# Substitutions in a minibinder against a Microvirga restriction endonuclease

The target is a restriction endonuclease from Microvirga sp. VF16, possibly a single domain of it.

Target sequence: MTGREFELYCRDILQEAGWRAALTPGSGDQGADIIAEKEDRRVVIQCKFYNGTVGNKAVQEAYAAAAFQDAPYAVVVTNSVFTKSAHQLAHKNGVLLMHHSDLPRLELIVTSGAGSR

Starting binder: SKEILKELIKEAEKLIKKIAKRSPKAGKKFKRKFKKMLKAFPEDDDDEDLLDNLANIVKIFAKRFKKWLKQN

In silico complex, binder last:
């Protein structure tokens, strides 16, 4: 599975869960991989398909993307795990870290404030 | 380091000015988003991890401004 295929997979999961989810044109002037909307909620999502761990850079990218989109929620989604440093930074920046298996519960996670895992 | 952060902010602001010359609407929009992001980080915070984090976010903004200029 490629990084692009992972983005499509995540978008499809979100669409099946009732989100209006669309891929962005690949990072240009918008910075996010997916923009998902449901009711009044807009979520910016960065997808990271890695063999290794996901670090701080992904968190910073998601934060910046949400700022560009005026989106109140920023998410990094991966097939892998996050470093301890990424967890600490995400907590400070208000970025949500998720495994793709958590995506069906995105609405619950953003409305309850509960982080995944 | 606050000095490096100041230089990065200066660079991003120069890019916004260039954008405004080509499209006043885009320049206004990016200036607002950039200033809003900067206000979210208190300037009196001496936490080096937070300063490095902000510097990296400013670099991401600048990269996106440069990409806009290439495409427009």
């Amino acid at each position: 599975m490629t990084g692009r295929e992972f983005e499509l997979y995540c978008r499809d999961i979100l669409q099946e869960a009732g989100w209006r989810a669309a891929l962005t044109p690949g990072s240009g002037d918008q910075g996010a991989d997916i923009i998902a909307e449901k009711e009044d909620r807009r979520v910016v999502i960065q997808c990271k398909f890695y063999n290794g761990t996901v670090g701080n850079k992904a968190v910073q990218e998601a934060y910046a993307a949400a700022a560009f989109q005026d989106a109140p929620y920023a998410v990094v989604v991966t097939n892998s795990v996050f470093t301890k440093s990424a967890h600490q930074l995400a907590h400070k920046n208000g970025v949500l870290l998720m495994h793709h298996s958590d995506l069906p519960r995105l609405e619950l996670i953003v409305t309850s404030g509960a982080g995944s895992r | 380091s606050k000095e490096i952060l100041k230089e990065l902010i200066k660079e991003a602001e120069k890019l916004i000015k260039k954008i405004a010359k080509r499209s006043p609407k885009a320049g206004k929009k990016f200036k607002r988003k950039f200033k809003k992001m900067l206000k979210a980080f208190p300037e009196d915070d001496d936490d080096e991890d937070l300063l490095d984090n902000l510097a990296n976010i400013v670099k991401i903004f600048a990269k996106r401004f440069k990409k806009w200029l290439k495409q427009n």

All structures and binding outcomes here come from computation, and none has been measured.

## Step 1: p.Lys33Trp

In binder helix 2, p.Lys33Trp scores below the starting design, its parent. Lysine contacts target Phe68, hydrogen-bonds to its backbone and forms a salt bridge with target Asp70. Tryptophan lies against target Ala64, Ala67 and Phe68 and bonds to the Ala64 backbone instead. The binder shifts, losing further links to target Gln60, Leu89 and Lys92, which suggests that accommodating the bulky ring costs more than it gains.

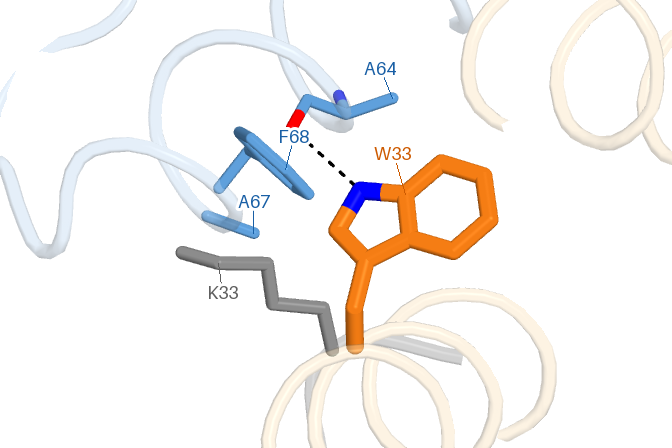
p.Lys33Trp near target Ala64, Ala67 and Phe68, with the old binder overlaid on the new pose (old side chain gray, new orange, target residues blue). Throughout, dashed lines are the polar contacts of just the one model drawn; some don't hold up in repeat predictions, and the text doesn't count them.

## Step 2: p.Ile60Val

The substitution p.Ile60Val, in binder helix 3, is predicted to weaken binding. Isoleucine rests against target Gln60, Glu61 and Ala64, whereas valine reaches only Ala64. Valine may give up contact while keeping the awkward bulk of a branch next to the backbone.

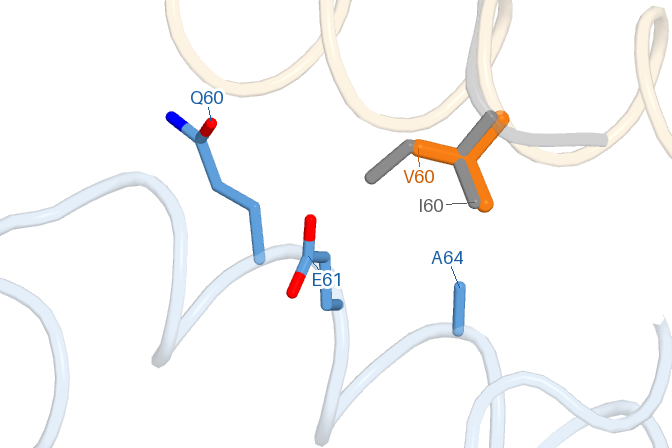
p.Ile60Val beside target Gln60, Glu61 and Ala64.

## Step 3: p.Asn53Arg

With p.Asn53Arg in helix 3, the binder is far less likely to bind, by the model. Asparagine hydrogen-bonds to target Gln60 and Asn93 and touches Leu89, while the variant cannot be placed reliably. A long, charged side chain probably fits poorly where a short amide sits.

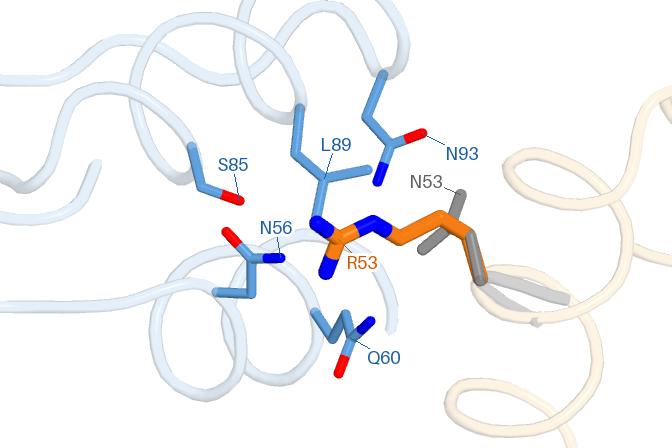
p.Asn53Arg overlaid on the parent's pose, with target Asn56, Gln60, Ser85, Leu89 and Asn93.

## Step 4: p.Ile60Ala

In helix 3, p.Ile60Ala is computed to be favorable and is carried forward. Alanine keeps only isoleucine's contact with target Glu61, but its neighbors gain. Binder Asn56 hydrogen-bonds to target Gln60, and binder Arg64 reaches target Ala65 and pairs with Asp33. Since valine scores below isoleucine, smaller is not simply better: removing the branch altogether may be what lets the helix settle.

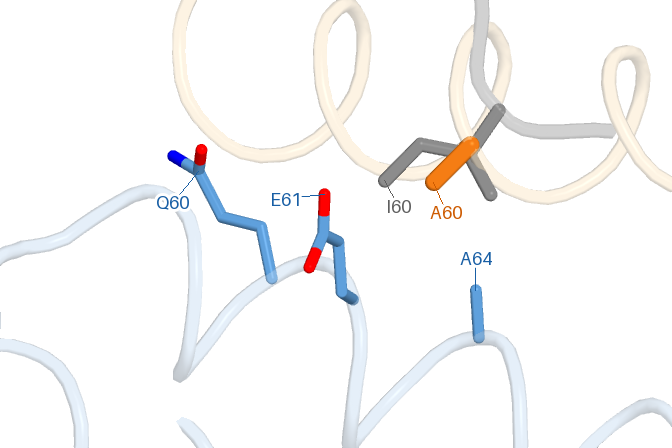
p.Ile60Ala beside target Gln60, Glu61 and Ala64.

## Step 5: p.Ile57Val

The helix 3 substitution p.Ile57Val scores far below the Ala60 parent. Isoleucine lies against target Gln60 and Tyr63, and with valine the model finds no dependable binding arrangement. In this parent, the extra methyl group may be needed to seat the helix.

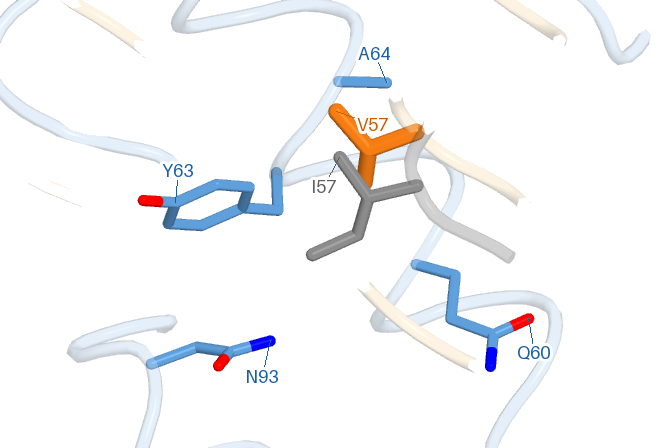
p.Ile57Val with target Gln60, Tyr63, Ala64 and Asn93.

## Step 6: p.Arg64Leu and p.Lys67Arg

Together, p.Arg64Leu and p.Lys67Arg in helix 3 are predicted to weaken binding greatly. Leucine retains arginine's contact with target Phe68 but loses Ala65 and the Asp33 salt bridge. Binder position 67 trades contact with target Ser27 for a glancing approach to Gln30, and binder Ala60 leaves target Glu61. The lost charge pair is a plausible cause, although neither substitution is tested alone.

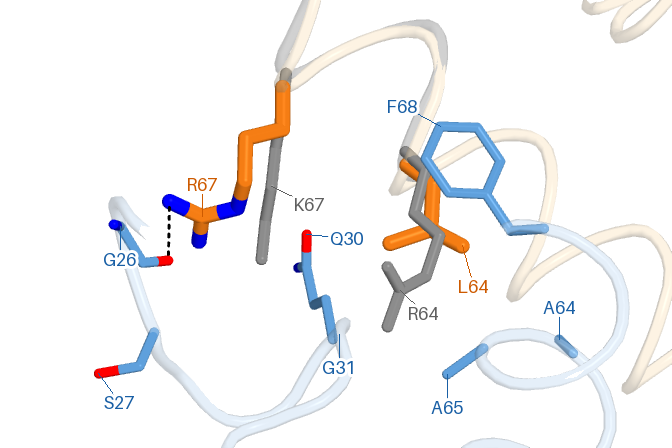
p.Arg64Leu and p.Lys67Arg with target Gly26, Ser27, Gln30, Gly31, Ala64, Ala65 and Phe68.

## Step 7: p.Phe65Leu

In helix 3, p.Phe65Leu scores above the parent and is retained. Both side chains meet target Phe68. The salt bridge to target Asp70 passes from binder Lys33 to Lys36, while binder Phe61 leaves target Ala64 and binder Lys67 loosens from target Ser27. These contacts do not clearly explain the gain, though leucine may fit more easily among the rings around Phe68.

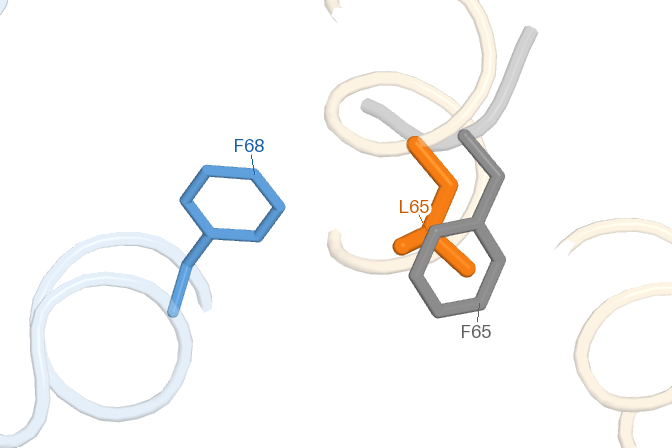
p.Phe65Leu beside target Phe68.

## Step 8: p.Phe61Tyr

The helix 3 substitution p.Phe61Tyr is computed to be strongly unfavorable. Phenylalanine covers target Ala67 and Phe68, but tyrosine keeps only Phe68, and binder Asn53 loses its hydrogen bond to target Asn93. The added hydroxyl probably suits this nonpolar patch poorly.

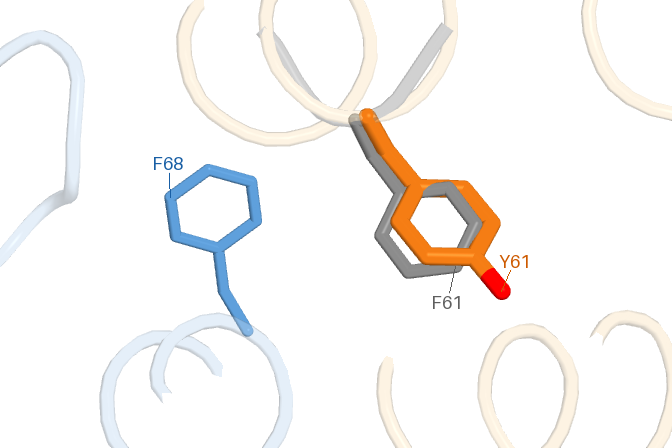
p.Phe61Tyr beside target Phe68, with the old binder overlaid on the new pose.

## Step 9: p.Phe30Gln

In helix 2, p.Phe30Gln makes binding much less likely, by the model. The original ring sits against target Phe68, and the glutamine variant has no trustworthy placement. A polar amide is presumably a poor replacement in this hydrophobic cluster.

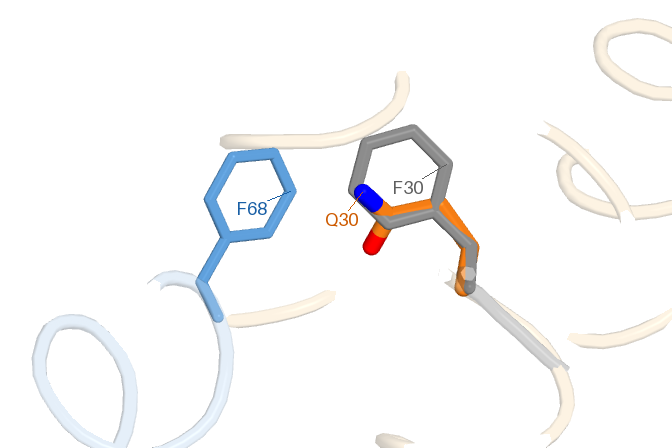
p.Phe30Gln overlaid on the parent's pose, with target Phe68.

## Step 10: p.Phe30Tyr and p.Leu65Ala

Combining p.Phe30Tyr in helix 2 with p.Leu65Ala in helix 3 scores far below the parent. Both original residues touch target Phe68, and the variant's position on the target is uncertain. The added hydroxyl, the space left by alanine, or both could disturb the cluster.

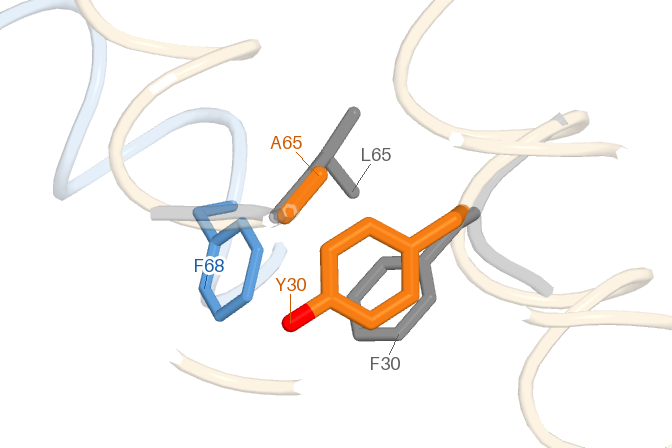
p.Phe30Tyr and p.Leu65Ala overlaid on the parent's pose, with target Phe68.

## Step 11: p.Ile57Val

Made now in the Ala60/Leu65 parent, p.Ile57Val scores about level and is not retained. Valine preserves isoleucine's contacts with target Gln60, Tyr63 and Ala64. Binder Asn53 loses its bond to target Asn93, while binder Lys33 touches target Asp70 and binder Lys67 bonds to the target's Pro25 backbone. Only Leu65 distinguishes this parent from that of step 5, so tolerance at position 57 appears to depend on packing further along the helix.

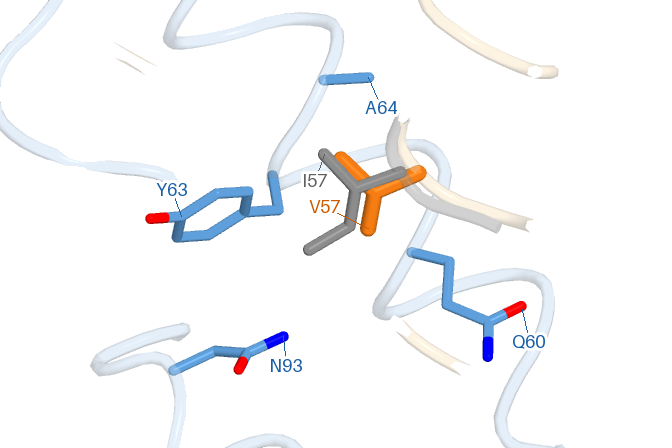
p.Ile57Val with target Gln60, Tyr63, Ala64 and Asn93.

## Step 12: p.Lys33Asn and p.Lys67Arg

The pairing of p.Lys33Asn in helix 2 and p.Lys67Arg in helix 3 is predicted to strengthen binding, and both enter the parent. Asparagine keeps lysine's hydrogen bond to the target's Phe68 backbone with a shorter, less flexible side chain. Arg67, like the lysine before it, only brushes the target loop around Gln30 and Gly31. Contacts change too little to explain the gain, and neither substitution can be credited alone.

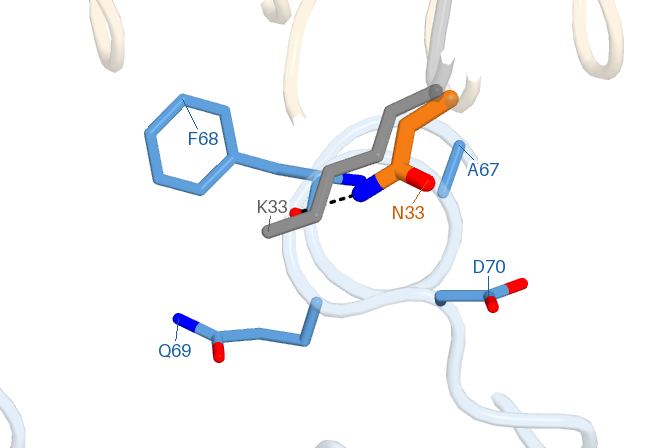
p.Lys33Asn with target Ala67, Phe68, Gln69 and Asp70.

## Step 13: p.Leu65Met

In helix 3, p.Leu65Met is computed to be highly unfavorable. Methionine still touches target Phe68, but binder Asn33 moves its backbone bond from target Phe68 to Ala67. Binder Arg32 replaces Lys36 at target Asp70, and binder Phe41 leaves target Tyr63. Leucine's compact, branched shape may hold the interface in register better than a flexible chain does.

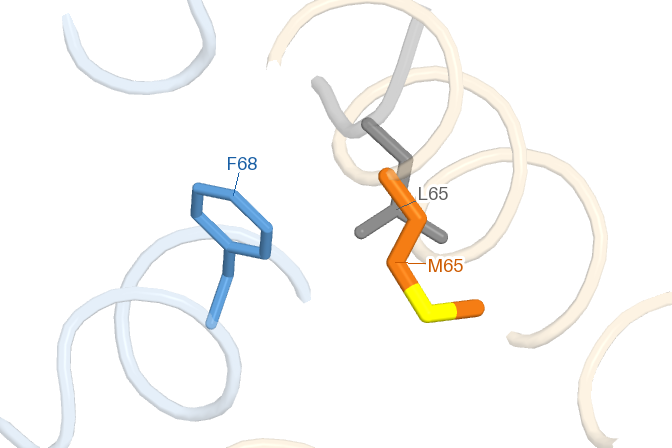
p.Leu65Met beside target Phe68.

## Step 14: p.Phe41Tyr

In the loop between binder helices 2 and 3, p.Phe41Tyr scores far below the parent. Phenylalanine rests on target Tyr63, whereas tyrosine only grazes target Gln60 and the binder adopts a different pose. The original site seems unable to accommodate the hydroxyl.

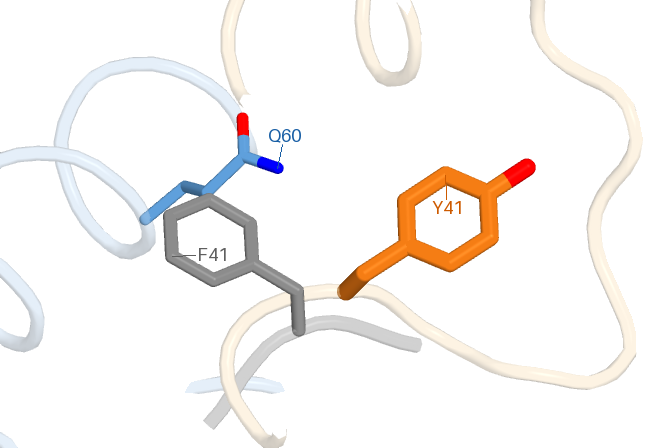
p.Phe41Tyr near target Gln60, with the old binder overlaid on the new pose.

## Step 15: p.Lys36Glu and p.Phe61Leu

With p.Lys36Glu in helix 2 and p.Phe61Leu in helix 3, the design is far less likely to bind, by the model, and no reliable complex emerges. Glutamate could repel target Asp70, lysine's former partner, and leucine offers less surface than phenylalanine to target Ala67 and Phe68. Either could be responsible.

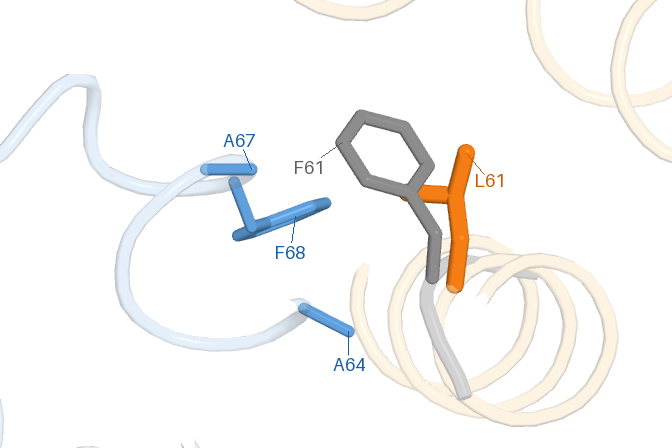
p.Phe61Leu overlaid on the parent's pose, with target Ala64, Ala67 and Phe68.

## Step 16: p.Lys63Ser and p.Gln71Val

In helix 3, p.Lys63Ser and p.Gln71Val leave predicted binding essentially unchanged and are not retained. Serine gives up the salt bridge to target Glu61 and just skims target Gln30. Valine keeps glutamine's contact with target Pro25 but loses the backbone hydrogen bond. These polar links appear dispensable, unless the substitutions offset each other.

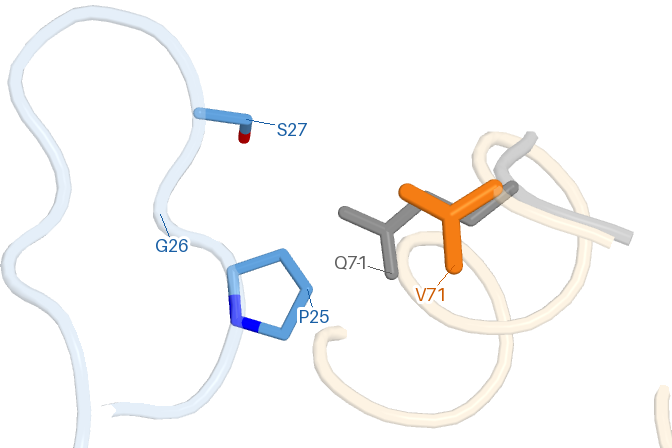
p.Gln71Val with target Pro25, Gly26 and Ser27.

## What the predictions favor against this target

The best design comes from step 12. It carries p.Lys33Asn, p.Ile60Ala, p.Phe65Leu and p.Lys67Arg and scores far above the start, with a confidently modelled interface.

Final binder: SKEILKELIKEAEKLIKKIAKRSPKAGKKFKRNFKKMLKAFPEDDDDEDLLDNLANIVKAFAKRLKRWLKQN

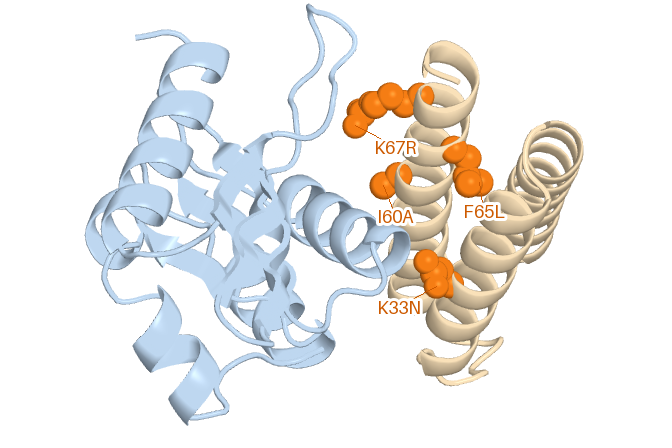
The final complex, with the target pale blue, the binder pale orange and side chains that differ from the start as orange spheres.

The predictions favor a closely fitted hydrophobic surface along the target helix from Gln60 to Phe68. Binder Phe30, Phe61 and Leu65 surround target Phe68, and binder Phe41 meets target Tyr63. Alanine is preferred at binder position 60, while isoleucine is the safer choice at 57, where valine is tolerated in only one of two parents.

Around this surface, the favored design places short amides at binder positions 53 and 56 to bond with target Gln60, and at 33 to bond with the target's Phe68 backbone. Positive charges at binder 36 and 64 pair with target Asp70 and Asp33, though their value is inferred only from combined substitutions. Binder positions 63 and 71 seem more permissive.

The model argues against polar groups at binder positions 30, 41 and 61, including a single added hydroxyl at 41 or 61. It also disfavors tryptophan at 33, arginine at 53, valine at 60 and methionine at 65.